# Designing a nanobody against the potassium transporter TrkA

The target is the potassium transporter TrkA, possibly a single domain of it: MELLKSELPGVGMKYQLETKAGSNFIIVHHEDGRREIYCSDPEDQESLIFIAELEDEECMLLSSIIGGWNER

The starting nanobody, numbered sequentially like the target, is: EVQLVESGGGLVQAGGSLRLSCAASGFSIRRFVMGWYRQAPGKQRVVVASIFIAGSRDYPDSVKGRFTISRDNAKNTVYLQMNSLKPEDTAVYYCAKYNLASDDNVSHWGQGTQVTVSS

This is the structural model for those sequences.
């Protein structure tokens, strides 16, 4: 598992996370505050599958749900 | 083979407009982030527009409000509409295909098209 963080010029920041199970997520933080989530297409790793575009509030909720913080 | 072919450049007076086209082949643009860069004489190549798969678009402050990137997935073509052109916009403009899954962001470049803005 590796987390890669890099600047995406004119856009903001790119984060790339390869999970232990082999999923490859690409997360884009636009300078205007929008977040986009992609994963690599397992049949064509150069192409992307769009998952979601999220605003700040939606990102906070999603991260809380994934981490289990709003569950007991 | 991936190819990107820019067209639509030329000479224009300050305040004028141009529309650049980037015809892509060898891949489907709908599954990639695409962008426009420019390189002025003696300077490094810099981004002026990006368009994401769901249609989100990004611009540096120097062109925001004047330049618009768009795509036509059916024609496999990316466009750059440039309005209110200034002499400082003079540059070779390049189409870019991103590969965000790699360490490098831009995987392929077009040949470039010259835009010259006279005062």
């Amino acid at each position: 598992m590796e987390l890669l963080k890099s600047e995406l010029p004119g856009v903001g920041m790119k984060y790339q996370l390869e999970t232990k199970a082999g999923s490859n997520f690409i997360i884009v933080h636009h300078e205007d505050g929008r977040r986009e989530i992609y994963c690599s297409d397992p049949e064509d790793q150069e192409s992307l599958i769009f998952i979601a575009e999220l605003e700040d509030e939606e990102c906070m909720l999603l991260s809380s749900i994934i981490g289990g913080w709003n569950e007991r | 083979e991936v190819q990107l072919v820019e067209s639509g450049g030329g000479l224009v007076q300050a305040g004028g407009s141009l529309r650049l086209s980037c015809a892509a082949s060898g891949f489907s643009i709908r599954r990639f982030v695409m962008g426009w860069y420019r390189q002025a004489p003696g300077k490094q190549r810099v981004v002026v527009a990006s368009i994401f798969i769901a249609g989100s678009r990004d611009y540096p402050d120097s062109v925001k409000g004047r330049f618009t990137i768009s795509r036509d997935n059916a024609k496999n073509t990316v466009y750059l509409q440039m309005n209110s052109l200034k002499p400082e916009d003079t540059a070779v403009y390049y189409c870019a295909k991103y590969n965000l899954a790699s360490d490098d962001n831009v995987s392929h470049w077009g040949q470039g098209t010259q835009v010259t803005v006279s005062s």

All structures and binding effects described here are computed predictions, not measurements.

Problem: In round 1, what does S50L in the binder's CDR2 loop do?

Solution: Computed binding goes down. Serine only grazes target V11, while leucine rests against it. However, binder R31 loses its backbone hydrogen bond to target L48, binder F52 leaves target Y38, and binder D58 ends up near the like-charged target D32. These costs probably outweigh the added hydrophobic contact.

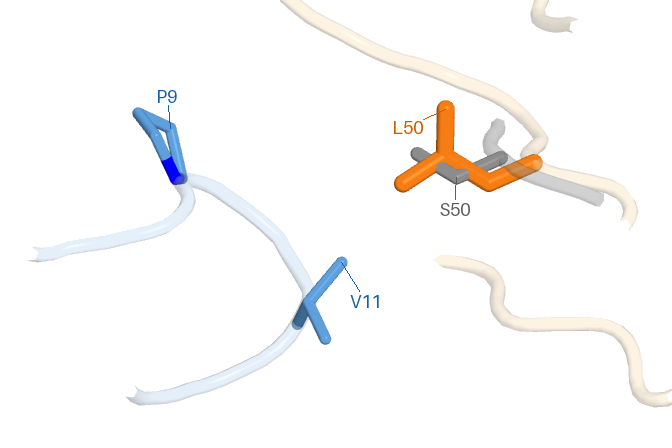
S50L near target P9 and V11, with the old side chain gray, the new one orange and target residues blue. In every panel, a dashed line is a polar contact in that particular model; the text goes by what most predictions agree on, which may be fewer bonds.

Problem: How do L100W and A101V, both in CDR3, fare in round 2?

Solution: Predicted binding is weaker. Tryptophan keeps leucine's contacts with target K14, I26 and L48, but trades L8 for V28. Valine loses alanine's backbone hydrogen bond to target Q16 and merely brushes Q16 and Q45. Either mutation could be responsible.

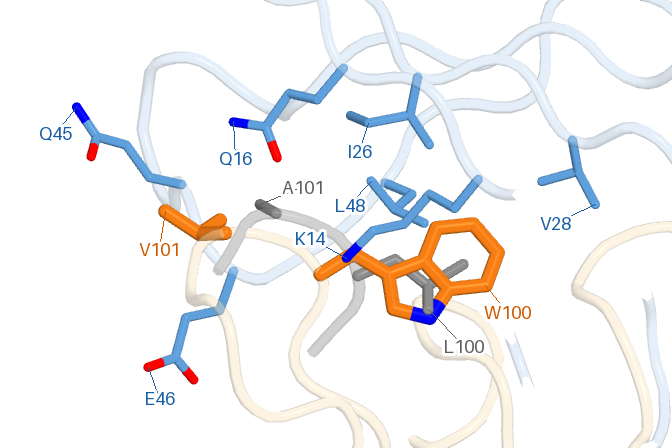
L100W and A101V with target K14, Q16, I26, V28 and L48.

Problem: What happens in round 3, when F32A removes a ring from CDR1?

Solution: Predicted binding is reduced. Phenylalanine lies against target E46 and S47, whereas alanine makes no lasting contact. Neighboring binder R31 also loses its salt bridge to target D41, its contact with S47 and its backbone bond to L48, so the ring may help position the loop.

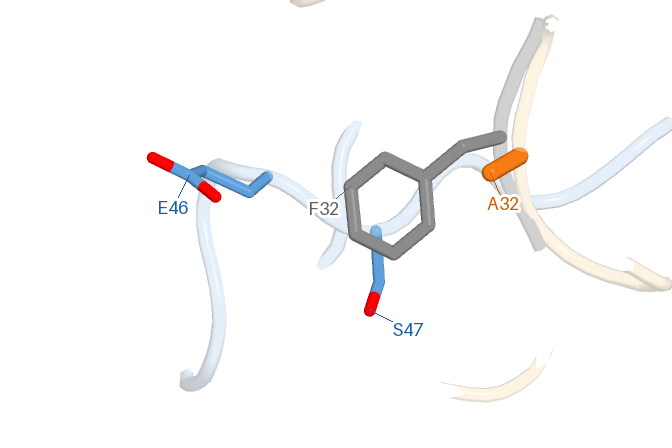
F32A beside target E46 and S47.

Problem: Round 4 pairs D58E in CDR2 with N99H in CDR3. What follows?

Solution: Computed binding drops sharply. Originally, binder D58 touches target V11 and hydrogen-bonds to H30, while binder N99 sits against target E46. Both replacements are larger, but the variant cannot be placed reliably on the target, so the cause is unclear.

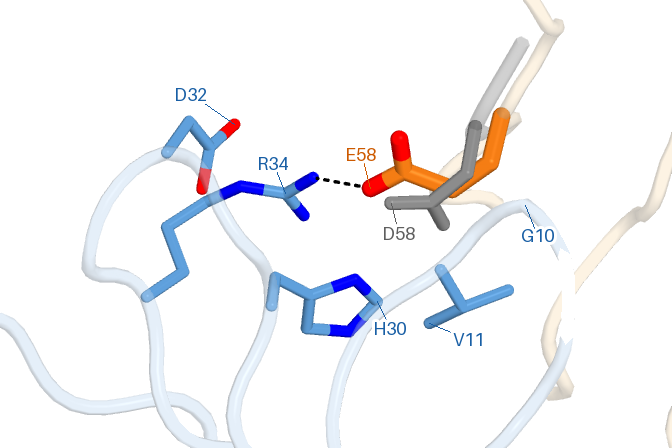
D58E with target V11, H30, D32 and R34.

Problem: What about R31M in CDR1 with D58K in round 5?

Solution: This is expected to be a much weaker binder, and its position on the target is uncertain. Methionine cannot reproduce arginine's salt bridge to target D41, and lysine reverses the charge beside target H30. Their effects cannot be separated here.

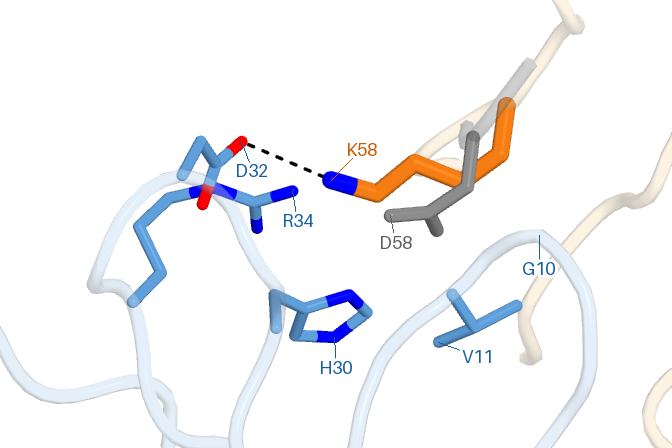
D58K with target V11, H30, D32 and R34.

Problem: Does L100T change anything in round 6?

Solution: Predicted binding is greatly reduced, with no dependable model of the complex. Leucine nestles among target L8, K14, I26 and L48. Threonine is shorter and more polar, and probably cannot fill this largely hydrophobic site.

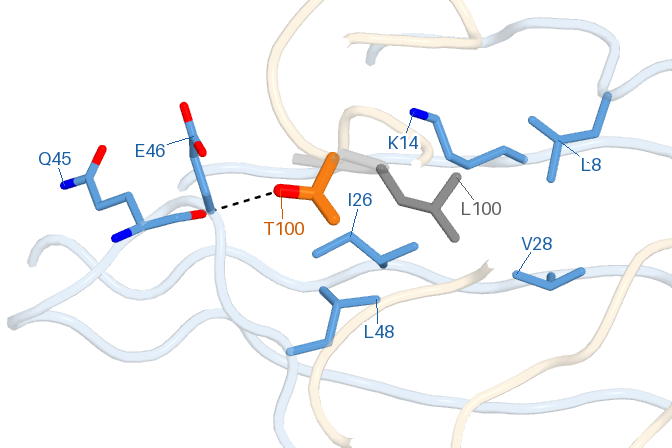
L100T among target L8, K14, I26 and L48.

Problem: In round 7, what does D58W do alone?

Solution: Computed binding falls steeply, and no clear binding arrangement emerges. A bulky indole replaces the small carboxylate that hydrogen-bonds to target H30. This single mutation suggests that aspartate's size, charge or both matter here.

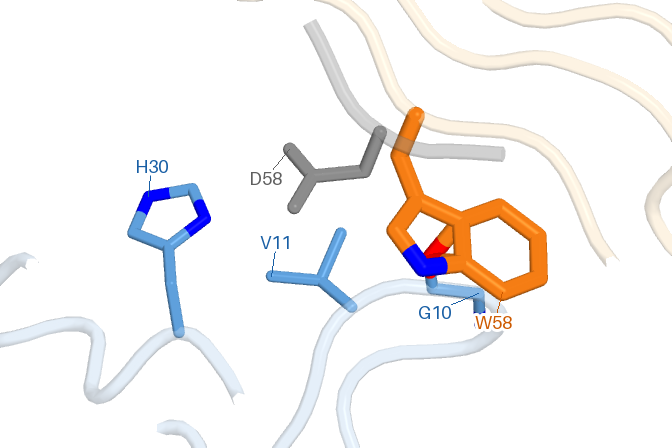
D58W near target G10, V11 and H30.

Problem: How does round 8 turn out, with F52V in CDR2 and N105V in CDR3?

Solution: Predicted binding is far weaker, and the new contacts cannot be modelled reliably. Binder F52 spans target V11, V28, H30, E36 and Y38, while binder N105 touches target L8 and hydrogen-bonds to K14. Valine offers neither a broad ring nor a polar side chain, so both losses may count.

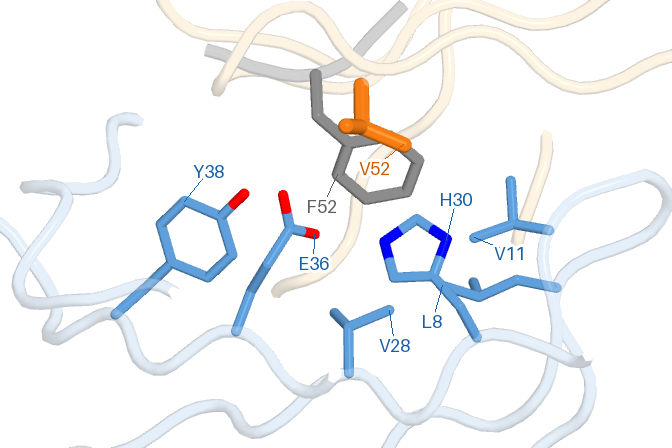
F52V with target V11, V28, H30, E36 and Y38.

Problem: Still working from the starting design, what does A101F in CDR3 do in round 9?

Solution: Predicted binding is improved. Alanine offers only a backbone hydrogen bond to target Q16, but phenylalanine reaches across target Q16, N24, I26, S40, E46 and L48. The ring probably covers surface that a methyl group leaves open. Binder S56 also gains a hydrogen bond to target E36. A101F is carried forward in the best design so far.

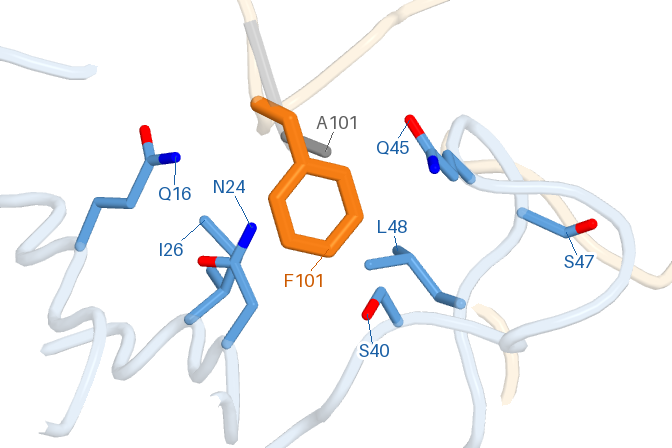
A101F among target Q16, N24, I26, S40 and L48.

Problem: Round 10 puts a charge into CDR1 with V33E. What is the effect?

Solution: Computed binding goes down a long way. Valine skims target L48, and glutamate adds only faint contacts with target L8 and V11. A carboxylate with no partner is likely costly in such oily surroundings, even though binder I53 now touches target I49.

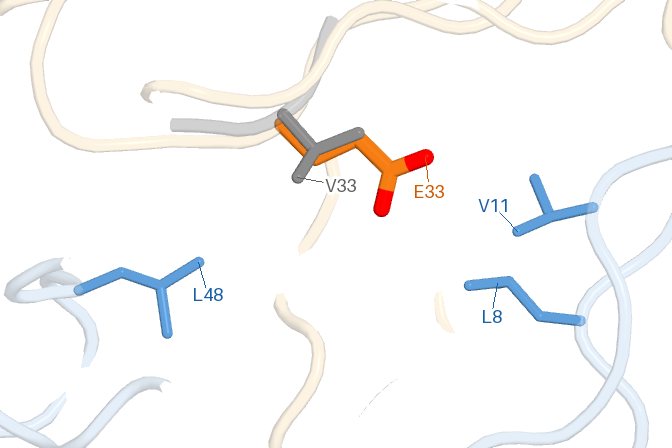
V33E near target L8, V11 and L48.

Problem: What comes of combining D58T and N105D in round 11?

Solution: Predicted binding is much weaker. In the best design so far, binder D58 also forms a salt bridge with target R34. Threonine still touches target V11 but loses that bridge and the bond to H30. Binder S56 and R57 lose their hydrogen bonds to target E36 and R34, respectively. A new salt bridge from binder D105 to target K14 apparently cannot compensate.

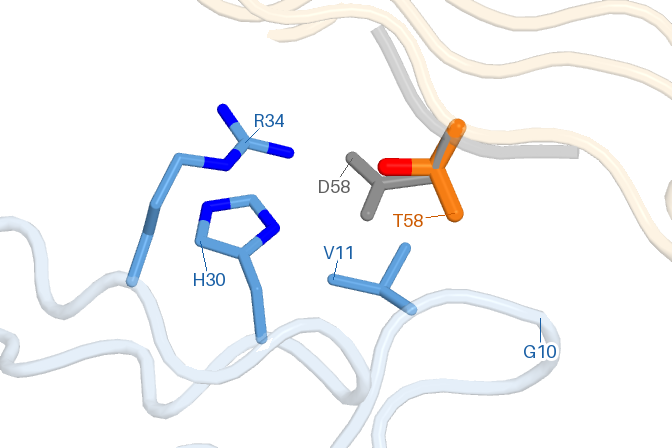
D58T with target G10, V11, H30 and R34.

Problem: And if N105D comes with R31N instead, in round 12?

Solution: Predicted binding is essentially unchanged, and neither mutation is kept. Asparagine gives up the salt bridge to target D41 but preserves the contact with S47 and the backbone bond to L48. Binder D105 again pairs with target K14. The effects may cancel or both be small, which points toward D58T as the likelier problem in round 11.

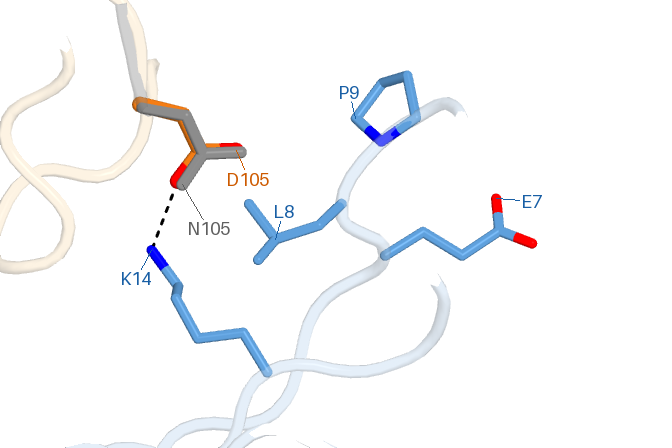
N105D beside target E7, L8, P9 and K14.

Problem: What do the conservative mutations R31K in CDR1 and I53L in CDR2 do in round 13?

Solution: Computed binding goes up. Lysine retains the contact with target S47 and the backbone bond to L48, but lacks the salt bridge to D41. Leucine meets target Y38 and L48, just as isoleucine does. These contacts do not explain the gain. Both mutations join A101F in the best design so far.

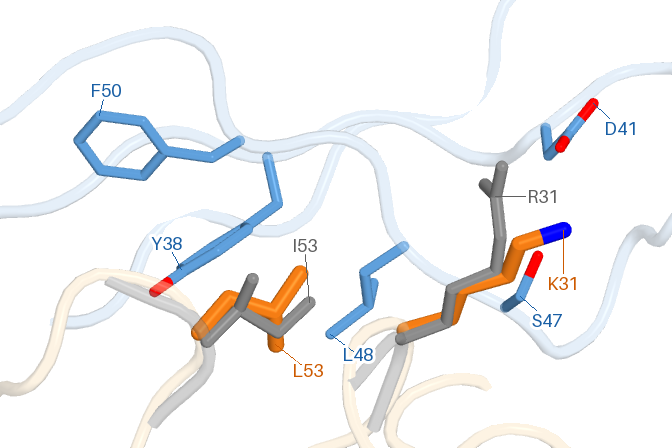
R31K and I53L with target Y38, D41, S47 and L48.

Problem: How does the design respond to L53F in round 14?

Solution: Predicted binding is sharply reduced. Phenylalanine stays against target Y38 but leaves L48 for I49 and F50. The site seems to suit a branched aliphatic side chain, perhaps because a rigid ring cannot fit the same space.

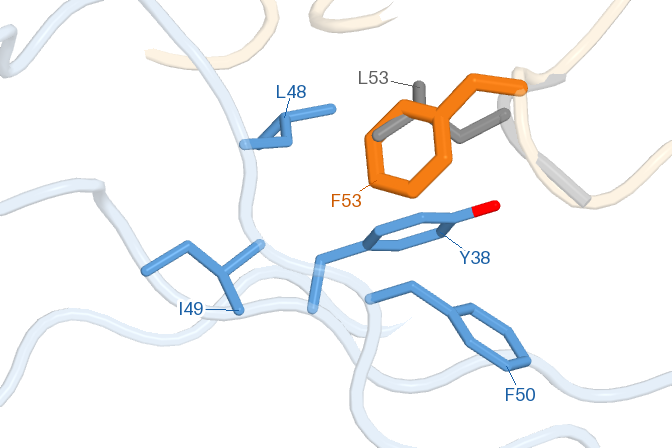
L53F with target Y38, L48, I49 and F50.

Problem: Round 15 changes CDR2 with F52N and S56Q. Where does that lead?

Solution: The variant is expected to be a far weaker binder. Asparagine hydrogen-bonds to target E36 but gives up the ring's contacts with V11, V28, H30 and Y38. Glutamine loses serine's hydrogen bond to target R34 and makes only glancing contacts. Losing the ring is a plausible cause, although, as in round 8, it is not tested alone.

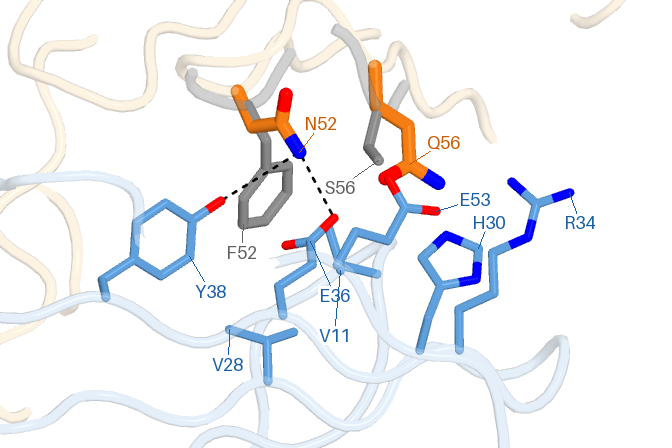
F52N and S56Q with target V11, V28, H30, R34, E36 and Y38.

Problem: What do I29F in CDR1 and A54R in CDR2 bring in round 16?

Solution: Predicted binding is stronger. Neither residue at binder position 29 makes steady contact with the target, and arginine, like alanine, lies against target F50. Binder K31 gains a salt bridge to target D41, possibly through a small loop adjustment. Neither mutation can take sole credit, and both enter the best design so far.

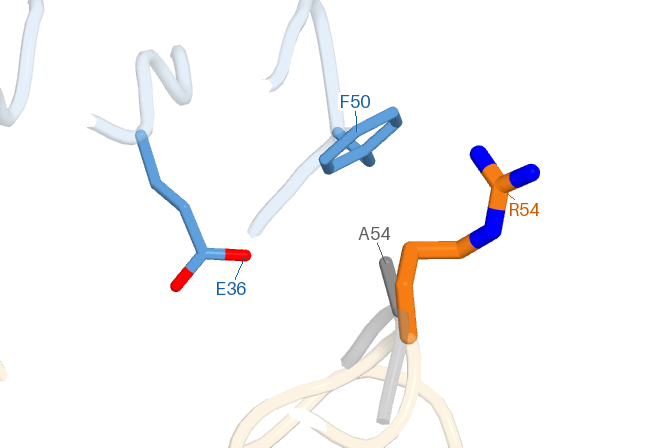
A54R near target E36 and F50.

Problem: Does reversing a charge with R54E matter in round 17?

Solution: Computed binding stays about level, so R54 remains. Glutamate also rests against target F50. This suggests that charge matters little here, perhaps because either side chain can offer its methylene groups to the ring.

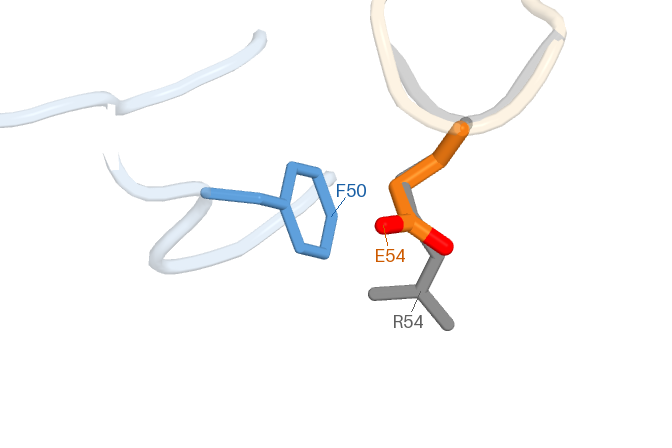
R54E beside target F50.

Problem: What is the result of D58L with N99R in round 18?

Solution: Predicted binding is greatly reduced. Arginine adds a salt bridge to target E46. Leucine still touches target H30, but loses aspartate's hydrogen bond to it, the contact with V11 and the salt bridge to R34. The backbone bond from binder R57 to target R34 also disappears. Disrupting this polar network probably costs more than the new bridge returns.

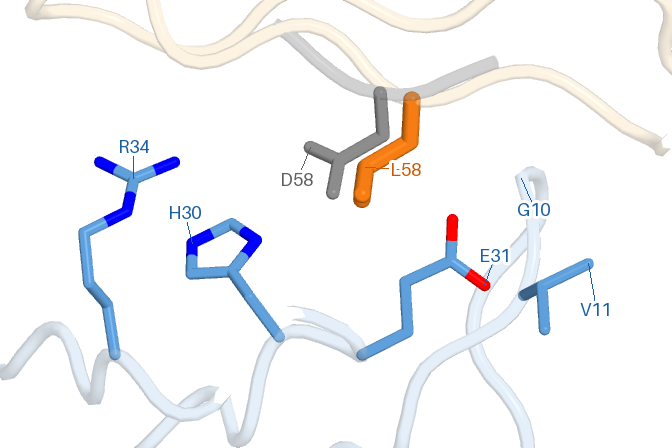
D58L with target V11, H30, E31 and R34.

Problem: In round 19, how does D58W fare alongside N105R?

Solution: Computed binding goes down, and the pair is dropped. Tryptophan leaves target V11, H30 and R34 for P9, G10 and a hydrogen bond to E31. Arginine trades asparagine's bond to target K14 for one to the backbone of P9. Binder V47 and S50 gain contacts with target G10, while binder R57 loses its bond to target R34. The new contacts seem not to make up for the old ones.

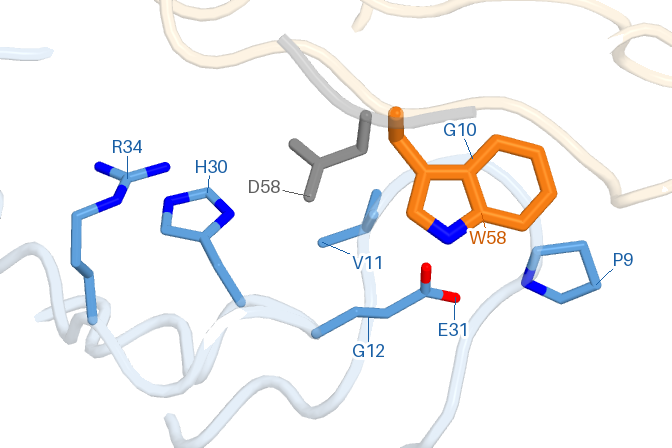
D58W with target P9, G10, H30, E31 and R34.

The best design overall comes from round 16 and carries I29F, R31K, I53L, A54R and A101F. Its predicted binding is far stronger than the starting nanobody's, and its interface is modelled with confidence. Its sequence is: EVQLVESGGGLVQAGGSLRLSCAASGFSFRKFVMGWYRQAPGKQRVVVASIFLRGSRDYPDSVKGRFTISRDNAKNTVYLQMNSLKPEDTAVYYCAKYNLFSDDNVSHWGQGTQVTVSS

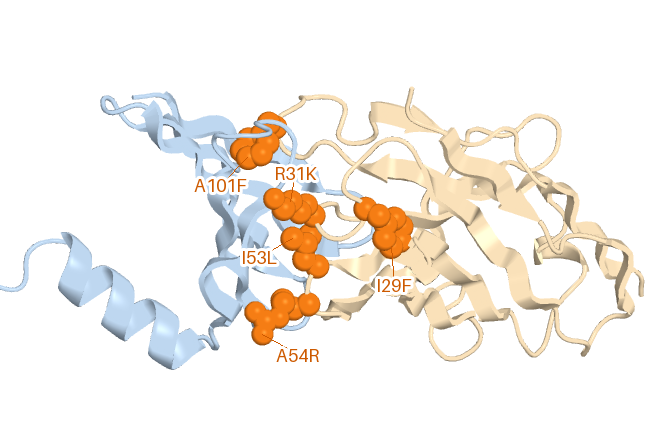
The final complex, with the target pale blue, the binder pale orange and side chains that differ from the start as orange spheres.

Against this target, the predictions favor hydrophobic side chains of the appropriate shape. The clearest gain is phenylalanine at binder position 101, covering the area around target Q16, I26 and L48. Beside it, position 100 appears to prefer leucine. Binder F32 supports the contacts around target S47, binder F52 spreads from target V11 to Y38, and binder position 53 favors leucine or isoleucine over phenylalanine.

Among polar residues, the predictions most consistently favor binder D58, facing target H30 and R34. Every variant that replaces it has weaker computed binding, though most carry a second mutation. Binder position 105 appears to suit asparagine or aspartate opposite target K14. There is more freedom at binder position 31, where arginine, lysine and asparagine all keep the backbone bond to target L48, and at position 54, which accepts either charge.

The predictions argue against glutamate at binder position 33, leucine at 50, and shrinking the main hydrophobic side chains. They favor covering additional target surface while keeping the existing packing and the polar network around binder D58 intact.